# Designing a minibinder against bacterial serine acetyltransferase

The binder covers a largely hydrophobic surface of bacterial serine acetyltransferase, where helices present leucines, a proline and a phenylalanine, with arginines and aromatic loop residues nearby. All structures and binding effects described here are computed, and none is measured.

Target sequence: MGLPERLVSKRGSRLARLALMPFNISIPAAVEIGKDFRLVHYGFGTIILPEVTIGDRVRIYHQVTVGRKDAHLTRDQSGFERIVIGDDVVLFPGCKVLGGPGVTTIGNGTMIGANAVLLTSTGENEIWAGNPARLVGHRKDL

Starting binder, 77 residues: GREEFLEIARSGKSNPIEFAEMLKRSGFSREESLELFGIFMRAKFKRIREQIGGISDAEISILVAITQEVLLEVMAQ

Folding the sequences together gives this model.
């Protein structure tokens, strides 16, 4: 387990949050994170909103955004509630998971391809790619 | 050379992973790489202090020491 994952696990600590700042990682304390979380390539530039739940064994690469689709609206105007990232999900480099309105769920085992822009919930064990992201296959390596 | 890397390090402008990779490719000794990375990270934390305040020099030294592990991880790959 590398330094970024250890610092994120301790992000309630002021010193850990300061240590993360040079890496441009934004994962607020409010984000619930399951066991065995991995930040591949140090998670550099990855930004996650507070209203996110992350399951077990999730891998998140660098330059990933987990945010709301309607970021141009204020929170009072937005229908956004939450993004739920299931167990064994992989968010590949540069992908954008943009949720709302309501709850957006990334099903267990699903992979979101590099630079993909996901605008909807997914099922389980799926492979999504492109902008906008579309279902392109099913995961067979679990 | 070393002088070019010192200038980059003092600026603190590159991202830390990129600077660590540059040091790895340049063939500096482990000790020199740690020195240059330390200079770079100190500059980074000083710039952060300029923006948010509230970080002492002692705290910056601790943060630099903590983040040195990043260079060691990059060099080990």
């Amino acid at each position: 387990m590398g330094l970024p994952e250890r610092l994120v696990s301790k992000r309630g600590s002021r010193l850990a949050r300061l240590a993360l700042m040079p890496f441009n990682i934004s994962i607020p304390a409010a984000v619930e994170i399951g066991k065995d979380f991995r930040l591949v390539h140090y998670g550099f530039g990855t930004i996650i909103l507070p209203e996110v739940t992350i399951g077990d064994r999730v891998r998140i690469y660098h330059q990933v955004t987990v945010g709301r689709k309607d970021a141009h609206l204020t929170r009072d105007q937005s229908g956004f509630e939450r993004i739920v990232i299931g167990d064994d999900v992989v968010l590949f480099p540069g992908c954008k998971v943009l949720g709302g309105p309501g709850v957006t769920t990334i099903g267990n085992g699903t992979m979101i391809g590099a630079n993909a822009v996901l605008l909807t919930s997914t099922g389980e064990n799926e492979i999504w790619a492109g902008n906008p992201a579309r279902l392109v296959g099913h995961r067979k390596d679990l | 050379g070393r002088e070019e890397f010192l200038e980059i390090a003092r600026s603190g402008k590159s991202n830390p992973i990129e600077f660590a990779e540059m040091l790895k490719r340049s063939g500096f000794s482990r000790e020199e790489s740690l020195e240059l990375f330390g200079i770079f990270m100190r500059a980074k934390f000083k710039r952060i202090r300029e923006q948010i305040g509230g970080i002492s020099d002692a705290e910056i030294s601790i943060l630099v020491a903590i983040t040195q592990e990043v260079l060691l991880e990059v060099m080990a790959q």

The binder's helix 2 begins against the target's Pro22, Phe23 and Tyr42, while helix 3 covers Ala19, Met21 and Pro22. Helix 4 runs from the target's Arg14, across Leu15, Leu18 and Phe23, to Leu3, Arg6 and Tyr42. Every replacement is in the binder, and each mutant is built from and compared with the current lead, initially the starting design.

## 1. N15L + P16F

The binder's loop residue Asn15 rests against target Phe44, and Pro16, in helix 2, against target Pro22 and Phe23. Predicted binding is greatly reduced. The mutant cannot be placed reliably, so its contacts are unknown. Proline is compact and suits a helix start, and phenylalanine may be too bulky here.

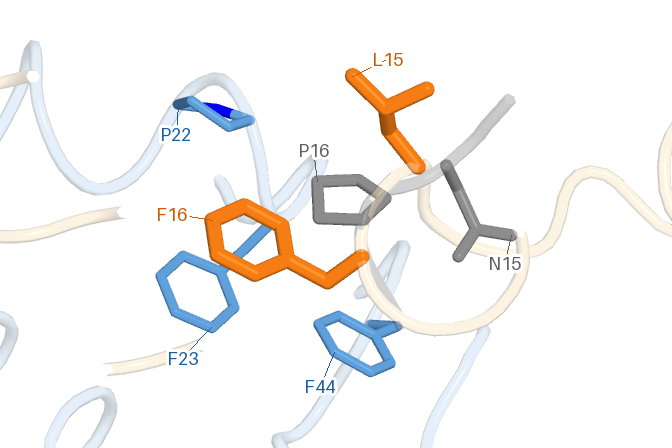
P16F and N15L near target Pro22, Phe23 and Phe44, with old side chains gray, new ones orange and target residues blue. Each close-up shows one of several predicted models, with close polar atoms joined by dashes; the text follows the consensus of the predictions, so the two can differ.

## 2. P16F + L63Y

The same Pro16 replacement is paired with one at Leu63, which lies in helix 4 against target Leu15, Leu18 and Ala19. This mutant is predicted to bind far worse, with no dependable placement. Tyrosine may crowd that aliphatic patch, although P16F could account for the loss alone.

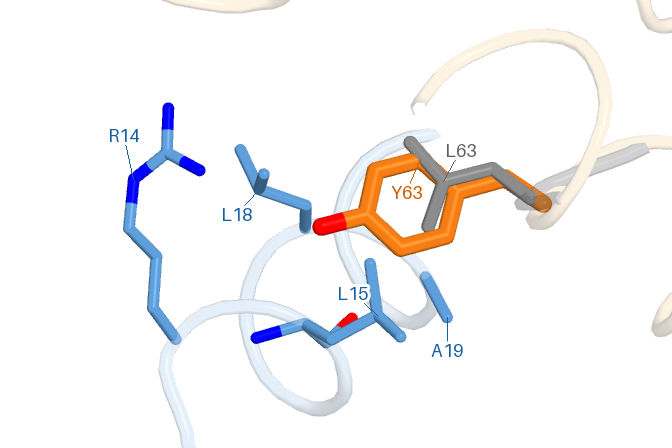
L63Y, overlaid on the earlier pose, near target Arg14, Leu15, Leu18 and Ala19.

## 3. G12A + I17M + F37Y

Binder Ile17, in helix 2, contacts target Phe23 and Tyr42; Gly12 (loop) and Phe37 (helix 3) make no lasting target contact. Predicted binding is essentially unchanged, so the current lead stays. Met17 keeps only the Tyr42 contact, and binder Glu73 takes over from Gln77 in hydrogen bonding to that tyrosine. Small gains and losses may cancel.

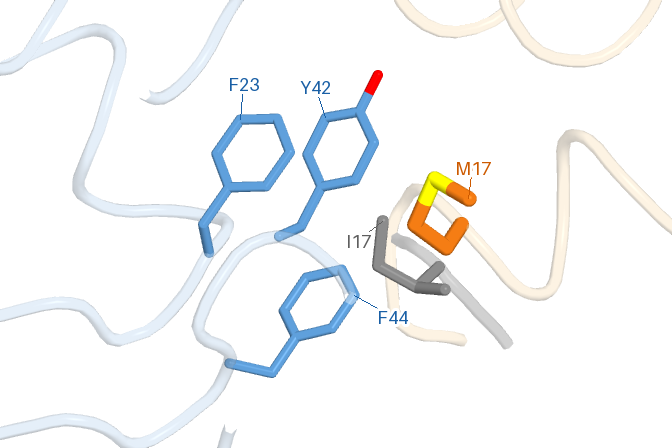
I17M beside target Phe23, Tyr42 and Phe44.

## 4. E59F + E73K

In helix 4, Glu59 forms a salt bridge with target Arg14, and Glu73 hydrogen bonds to the backbone of target Leu3. Predicted affinity decreases sharply, and the binder's position becomes uncertain. Phenylalanine cannot pair with arginine, and lysine cannot accept a backbone hydrogen bond, so either loss may matter.

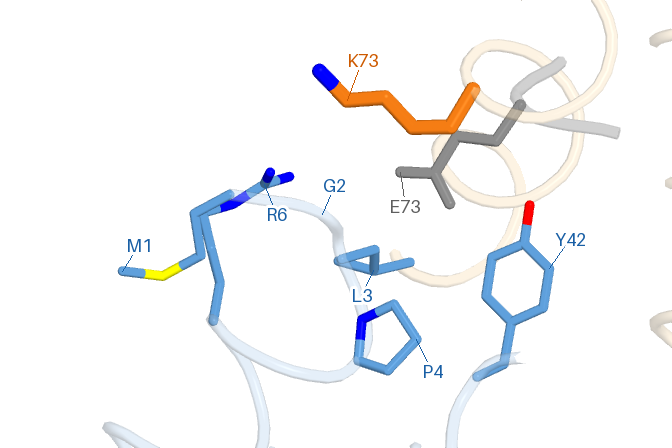
E73K near target Gly2, Leu3, Arg6 and Tyr42.

## 5. E69Y + E73L

Glu69, also in helix 4, touches target Leu3 and pairs with target Arg6, while Glu73 holds the Leu3 backbone. Predicted binding is strongly reduced, and no trustworthy complex emerges. Removing both carboxylates probably leaves this positive region of the target without polar partners.

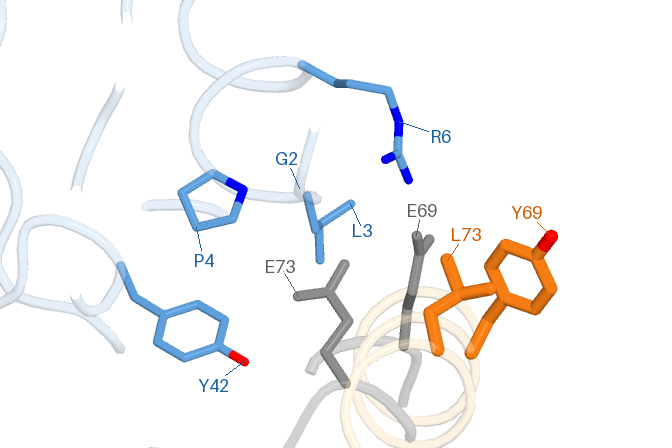
E73L and E69Y, overlaid on the earlier pose, near target Leu3, Arg6 and Tyr42.

## 6. E59Y + I62F + V70A

Along helix 4, Glu59 pairs with target Arg14, Ile62 grazes target Leu15, and Val70 meets target Phe23. The mutant is predicted to bind much worse and has no settled orientation. A lost charge, added bulk and reduced hydrophobic cover are all plausible causes.

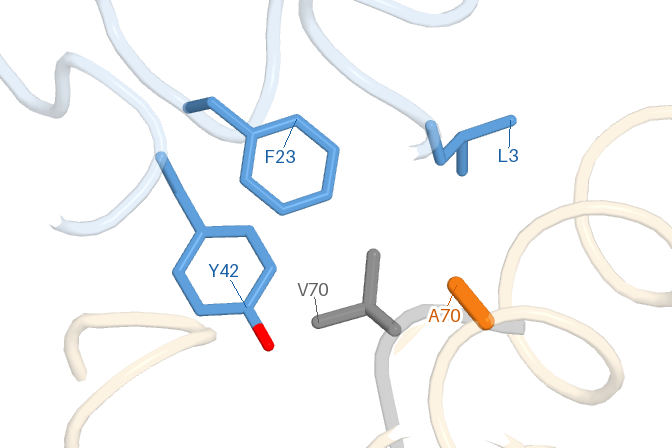
V70A, overlaid on the earlier pose, near target Leu3, Phe23 and Tyr42.

## 7. I17T + E73R

Binder Ile17 lies against target Phe23 and Tyr42, and Glu73 bonds to the target's Leu3 backbone. Predicted affinity decreases, and the modelled arrangement is unreliable. Threonine offers the rings less nonpolar surface, while the new arginine may be repelled by target Arg6.

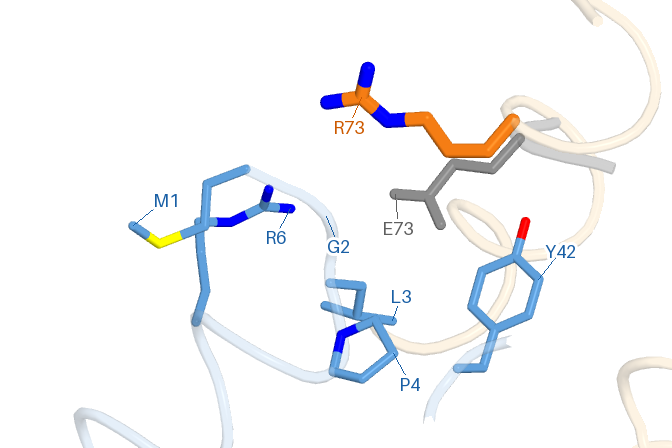
E73R near target Gly2, Leu3, Arg6 and Tyr42.

## 8. N15I + I17R

Both binder positions face aromatic target residues: Asn15 meets Phe44, and Ile17 meets Phe23 and Tyr42. Predicted binding is reduced. Ile15 retains the Phe44 contact, but Arg17 only brushes Tyr42, suggesting that a charged side chain covers these rings poorly.

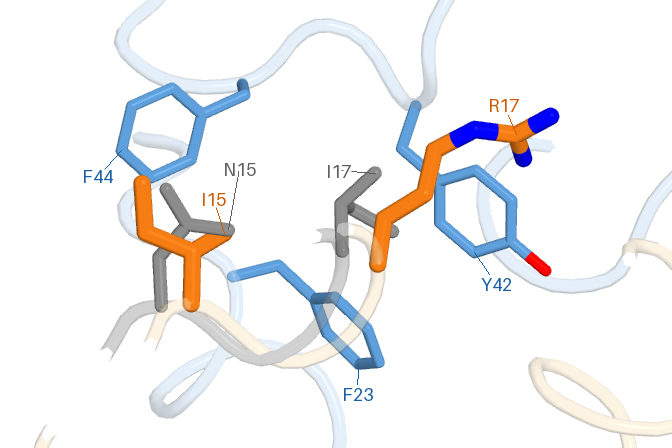
I17R and N15I beside target Phe23, Tyr42 and Phe44.

## 9. E59Q + L63I

Binder Glu59 pairs with target Arg14, and Leu63 sits among target Leu15, Leu18 and Ala19. Although both replacements are conservative, predicted affinity decreases steeply, leaving no credible placement. Glutamine keeps the size but loses the charge, and isoleucine branches closer to the backbone, so charge, shape or both may be critical.

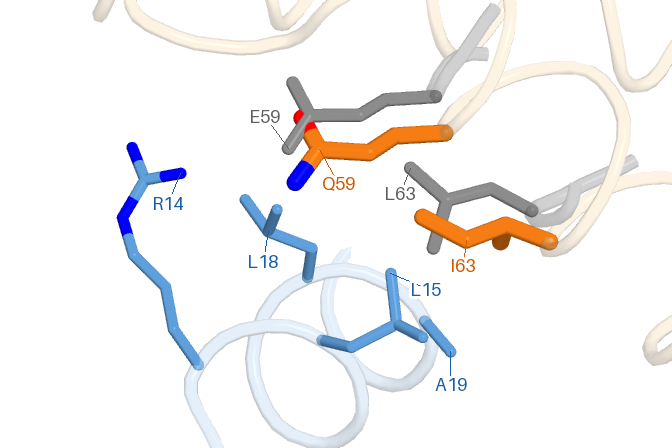
L63I and E59Q near target Arg14, Leu15, Leu18 and Ala19.

## 10. P16I + E59Y

Binder Pro16 contacts target Pro22 and Phe23, while Glu59 supplies the salt bridge to Arg14. The mutant is predicted to bind far worse, and its contacts cannot be assigned. Both positions feature in earlier large losses, and this pairing cannot separate their effects.

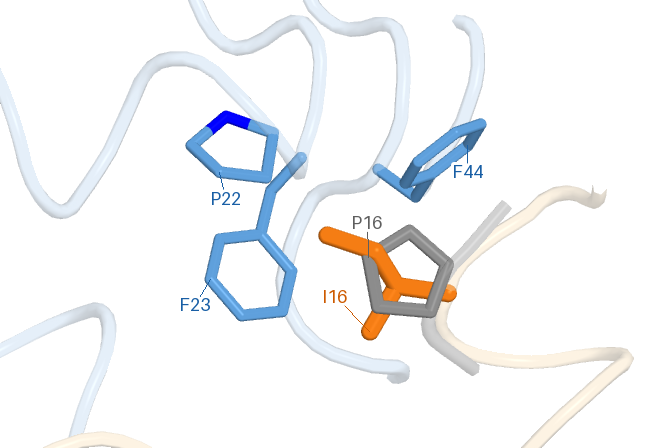
P16I, overlaid on the earlier pose, near target Pro22, Phe23 and Phe44.

## 11. I17M + V70F

Binder Ile17 and Val70 both touch target Phe23, and Ile17 also reaches Tyr42. Predicted binding is improved, and this mutant becomes the current lead. Met17 keeps Tyr42, while Phe70 spans target Leu3, Phe23 and Tyr42; binder Glu73 also gains a salt bridge to target Arg6. The ring probably fills space that valine leaves open. Since I17M is part of the neutral mutant 3, V70F is the likelier contributor, though it is not tested alone.

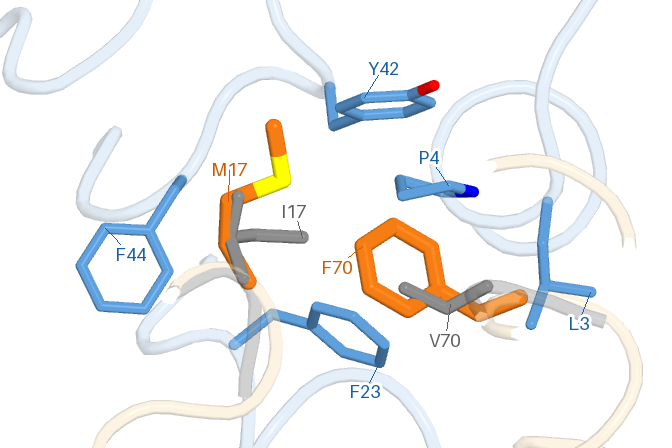
V70F and I17M among target Leu3, Phe23, Tyr42 and Phe44.

## 12. P16M + K44F + E73A

Binder Pro16 touches target Pro22 and Phe23, and Lys44 (helix 3) also meets Pro22. Glu73 now lies against target Gly2 and Leu3, bonding to the Leu3 backbone and Arg6. Predicted affinity decreases greatly, with no reliable complex. Alanine can make neither polar interaction, though the other replacements may share responsibility.

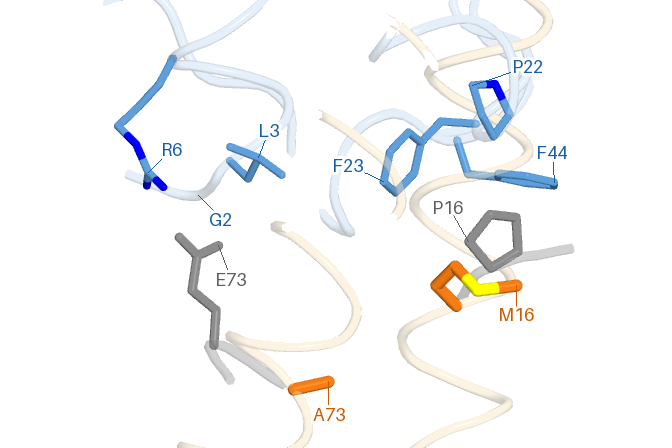
E73A and P16M, overlaid on the earlier pose, near target Leu3, Arg6, Pro22 and Phe23.

## 13. N15D + E73V

Binder Asn15 only skims target Phe44, whereas Glu73 engages Gly2, Leu3 and Arg6. Predicted binding is heavily reduced. Asp15 has no persistent partner, and Val73 rests on target Tyr42, which binder Phe70 no longer contacts. New nonpolar contacts elsewhere apparently fail to make up for the lost polar bonds.

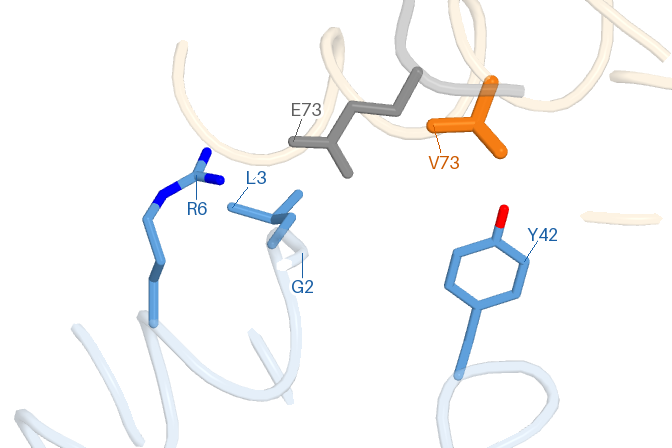
E73V near target Gly2, Leu3, Arg6 and Tyr42.

## 14. F70Y + E73I

Binder Phe70 covers target Leu3, Phe23 and Tyr42, one turn from Glu73 and its bonds to Leu3 and Arg6. This mutant is predicted to bind worse. Tyr70 trades Leu3 for target Phe44, and Ile73 makes only glancing contact with Leu3 and Tyr42. The missing carboxylate could explain the loss, so tyrosine's own effect remains unclear.

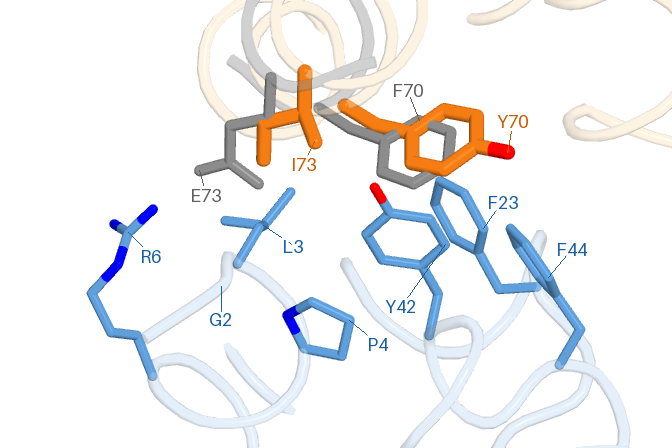
F70Y and E73I near target Leu3, Arg6, Phe23, Tyr42 and Phe44.

## 15. M17L + F37Y + M75Q

Binder Met17 touches target Tyr42, while Phe37 and Met75 (helix 4) have no consistent target partner. Predicted affinity increases, and all three replacements enter the current lead. Leu17 reaches both Tyr42 and Phe44; binder Pro16 gains target Phe44 and Phe70 gains target Pro4, although the Lys44 and Gln77 contacts lapse. Broader hydrophobic packing may help, but Tyr37 and Gln75, still without steady contacts, could act indirectly.

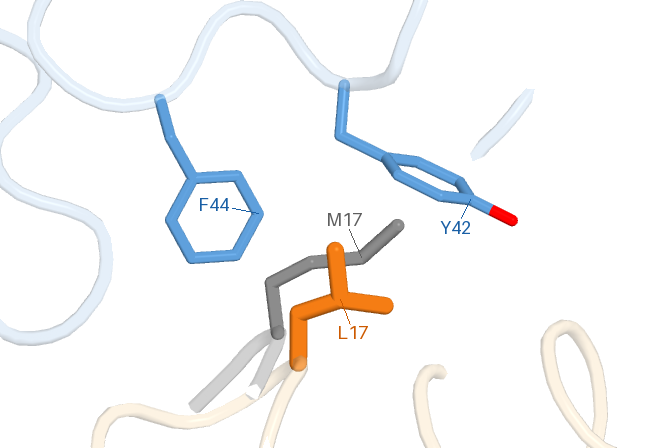
M17L beside target Tyr42 and Phe44.

## 16. N15S + L17M

Binder Asn15 lightly touches target Phe44, and Leu17 lies against Tyr42 and Phe44. The mutant is predicted to bind better and becomes the current lead. Ser15 makes no regular contact, Met17 holds both rings, and binder Gln77 recovers its hydrogen bond to Tyr42 as Pro16 loses Phe44. These contacts do not clearly explain the gain. Serine often caps a helix start and might help that way.

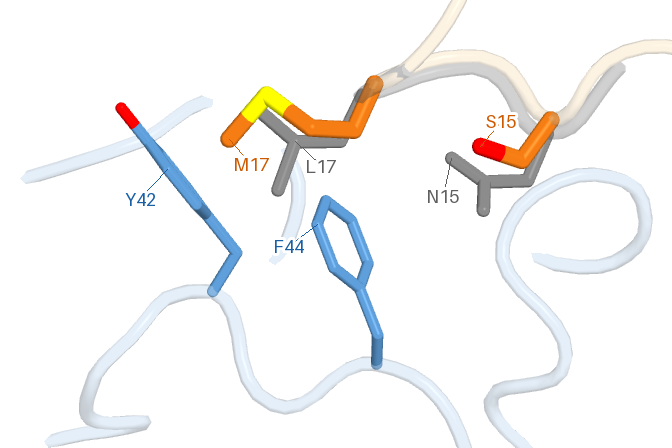
L17M and N15S beside target Tyr42 and Phe44.

## 17. M17V + I62T

Binder Met17 contacts target Tyr42 and Phe44, and Ile62 grazes target Leu15. Predicted binding is reduced. Val17 and Thr62 keep the same partners, but binder Glu59 loses target Leu15 and Phe70 loses target Phe44, while Lys44 regains target Pro22. The smaller side chains may loosen the surrounding packing.

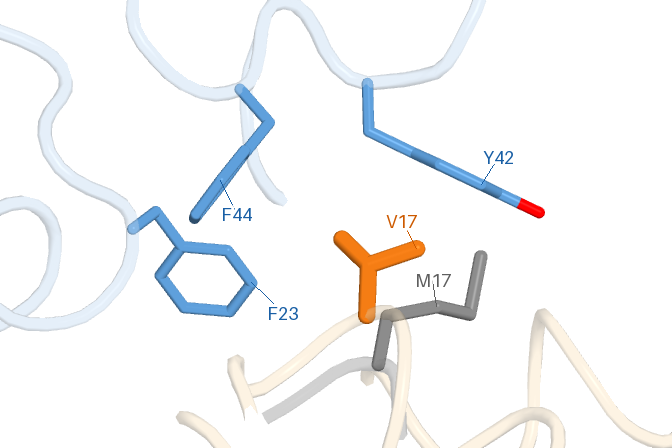
M17V beside target Phe23, Tyr42 and Phe44.

## 18. F45V + I66M

Phe45, in helix 3, covers target Ala19 and Pro22; Ile66, in helix 4, brushes target Leu3, Leu7 and Ala19. Predicted affinity decreases sharply. Val45 hardly reaches Pro22, while Met66 settles against target Leu15. The gap left by the ring is the likelier cause, although the replacements are not separated.

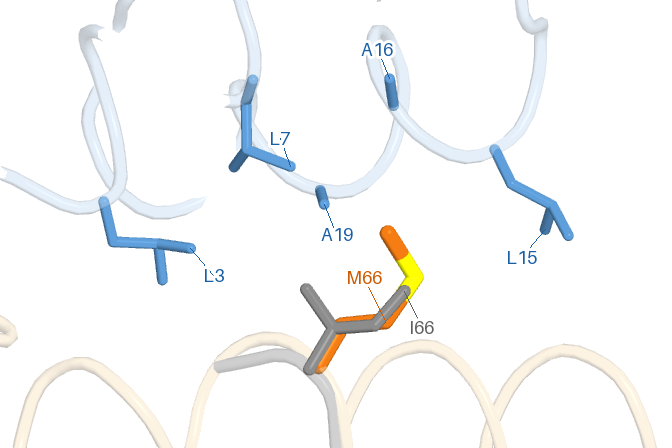
I66M near target Leu3, Leu7, Leu15 and Ala19.

## 19. F70R + Q77L

Binder Phe70 sits against target Phe23, Tyr42 and Phe44, and the terminal Gln77 hydrogen bonds to Tyr42. The mutant is predicted to bind far worse and cannot be positioned with confidence. Arginine probably suits the aromatic cluster poorly, and leucine's side chain cannot form the hydrogen bond.

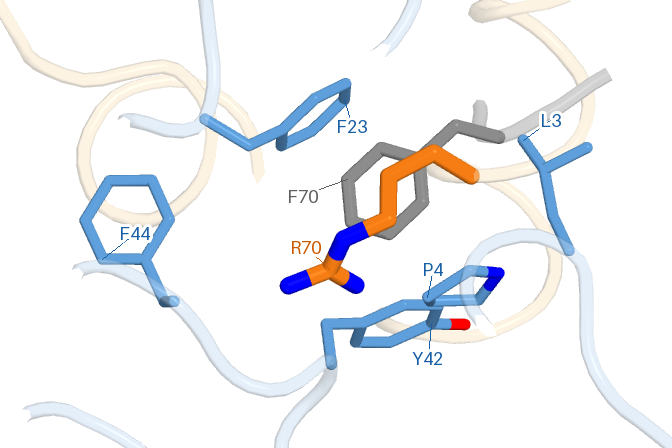
F70R near target Leu3, Phe23, Tyr42 and Phe44.

## The resulting design

The best design is mutant 16, which carries N15S + I17M + F37Y + V70F + M75Q relative to the start. It is predicted to bind far better than the starting binder, and its interface is modelled with confidence.

Final sequence: GREEFLEIARSGKSSPMEFAEMLKRSGFSREESLELYGIFMRAKFKRIREQIGGISDAEISILVAITQEFLLEVQAQ

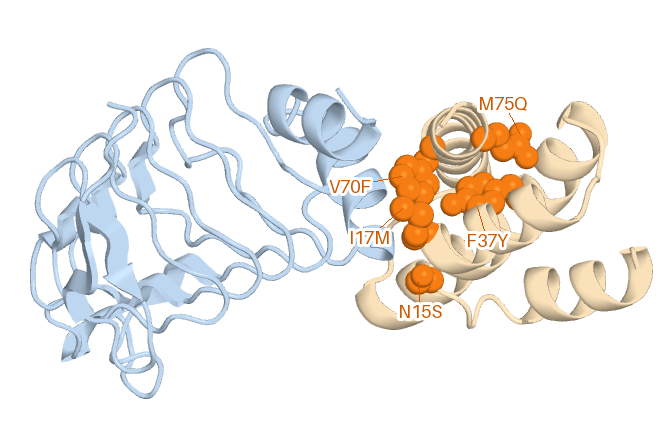
The final complex, with the target pale blue, the binder pale orange and side chains that differ from the start as orange spheres.

## What this target wants from a binder

The predictions favor close hydrophobic packing with acidic anchors on either side. The target's Phe23, Tyr42 and Phe44 cluster suits phenylalanine at binder position 70 and methionine or leucine at 17, with Gln77 bonding to Tyr42. The helical surface suits compact Pro16 against target Pro22 and Phe23, aromatic Phe45 over Ala19 and Pro22, and Leu63 among Leu15, Leu18 and Ala19. Binder Met41, Ile48, Ile52 and Ile55 extend this nonpolar cover but are not varied.

Glutamate is favored at binder position 59, facing target Arg14, and at 73, facing Arg6 and the Leu3 backbone. Every mutant that replaces either is predicted to bind worse, as is every mutant lacking Pro16.

The predictions argue against neutralizing or reversing those charges, placing arginine against the aromatic cluster, shrinking positions 45 or 70, and enlarging 16 or reshaping 63. Because every mutant combines replacements, these preferences are inferences, firmest where several different mutants agree.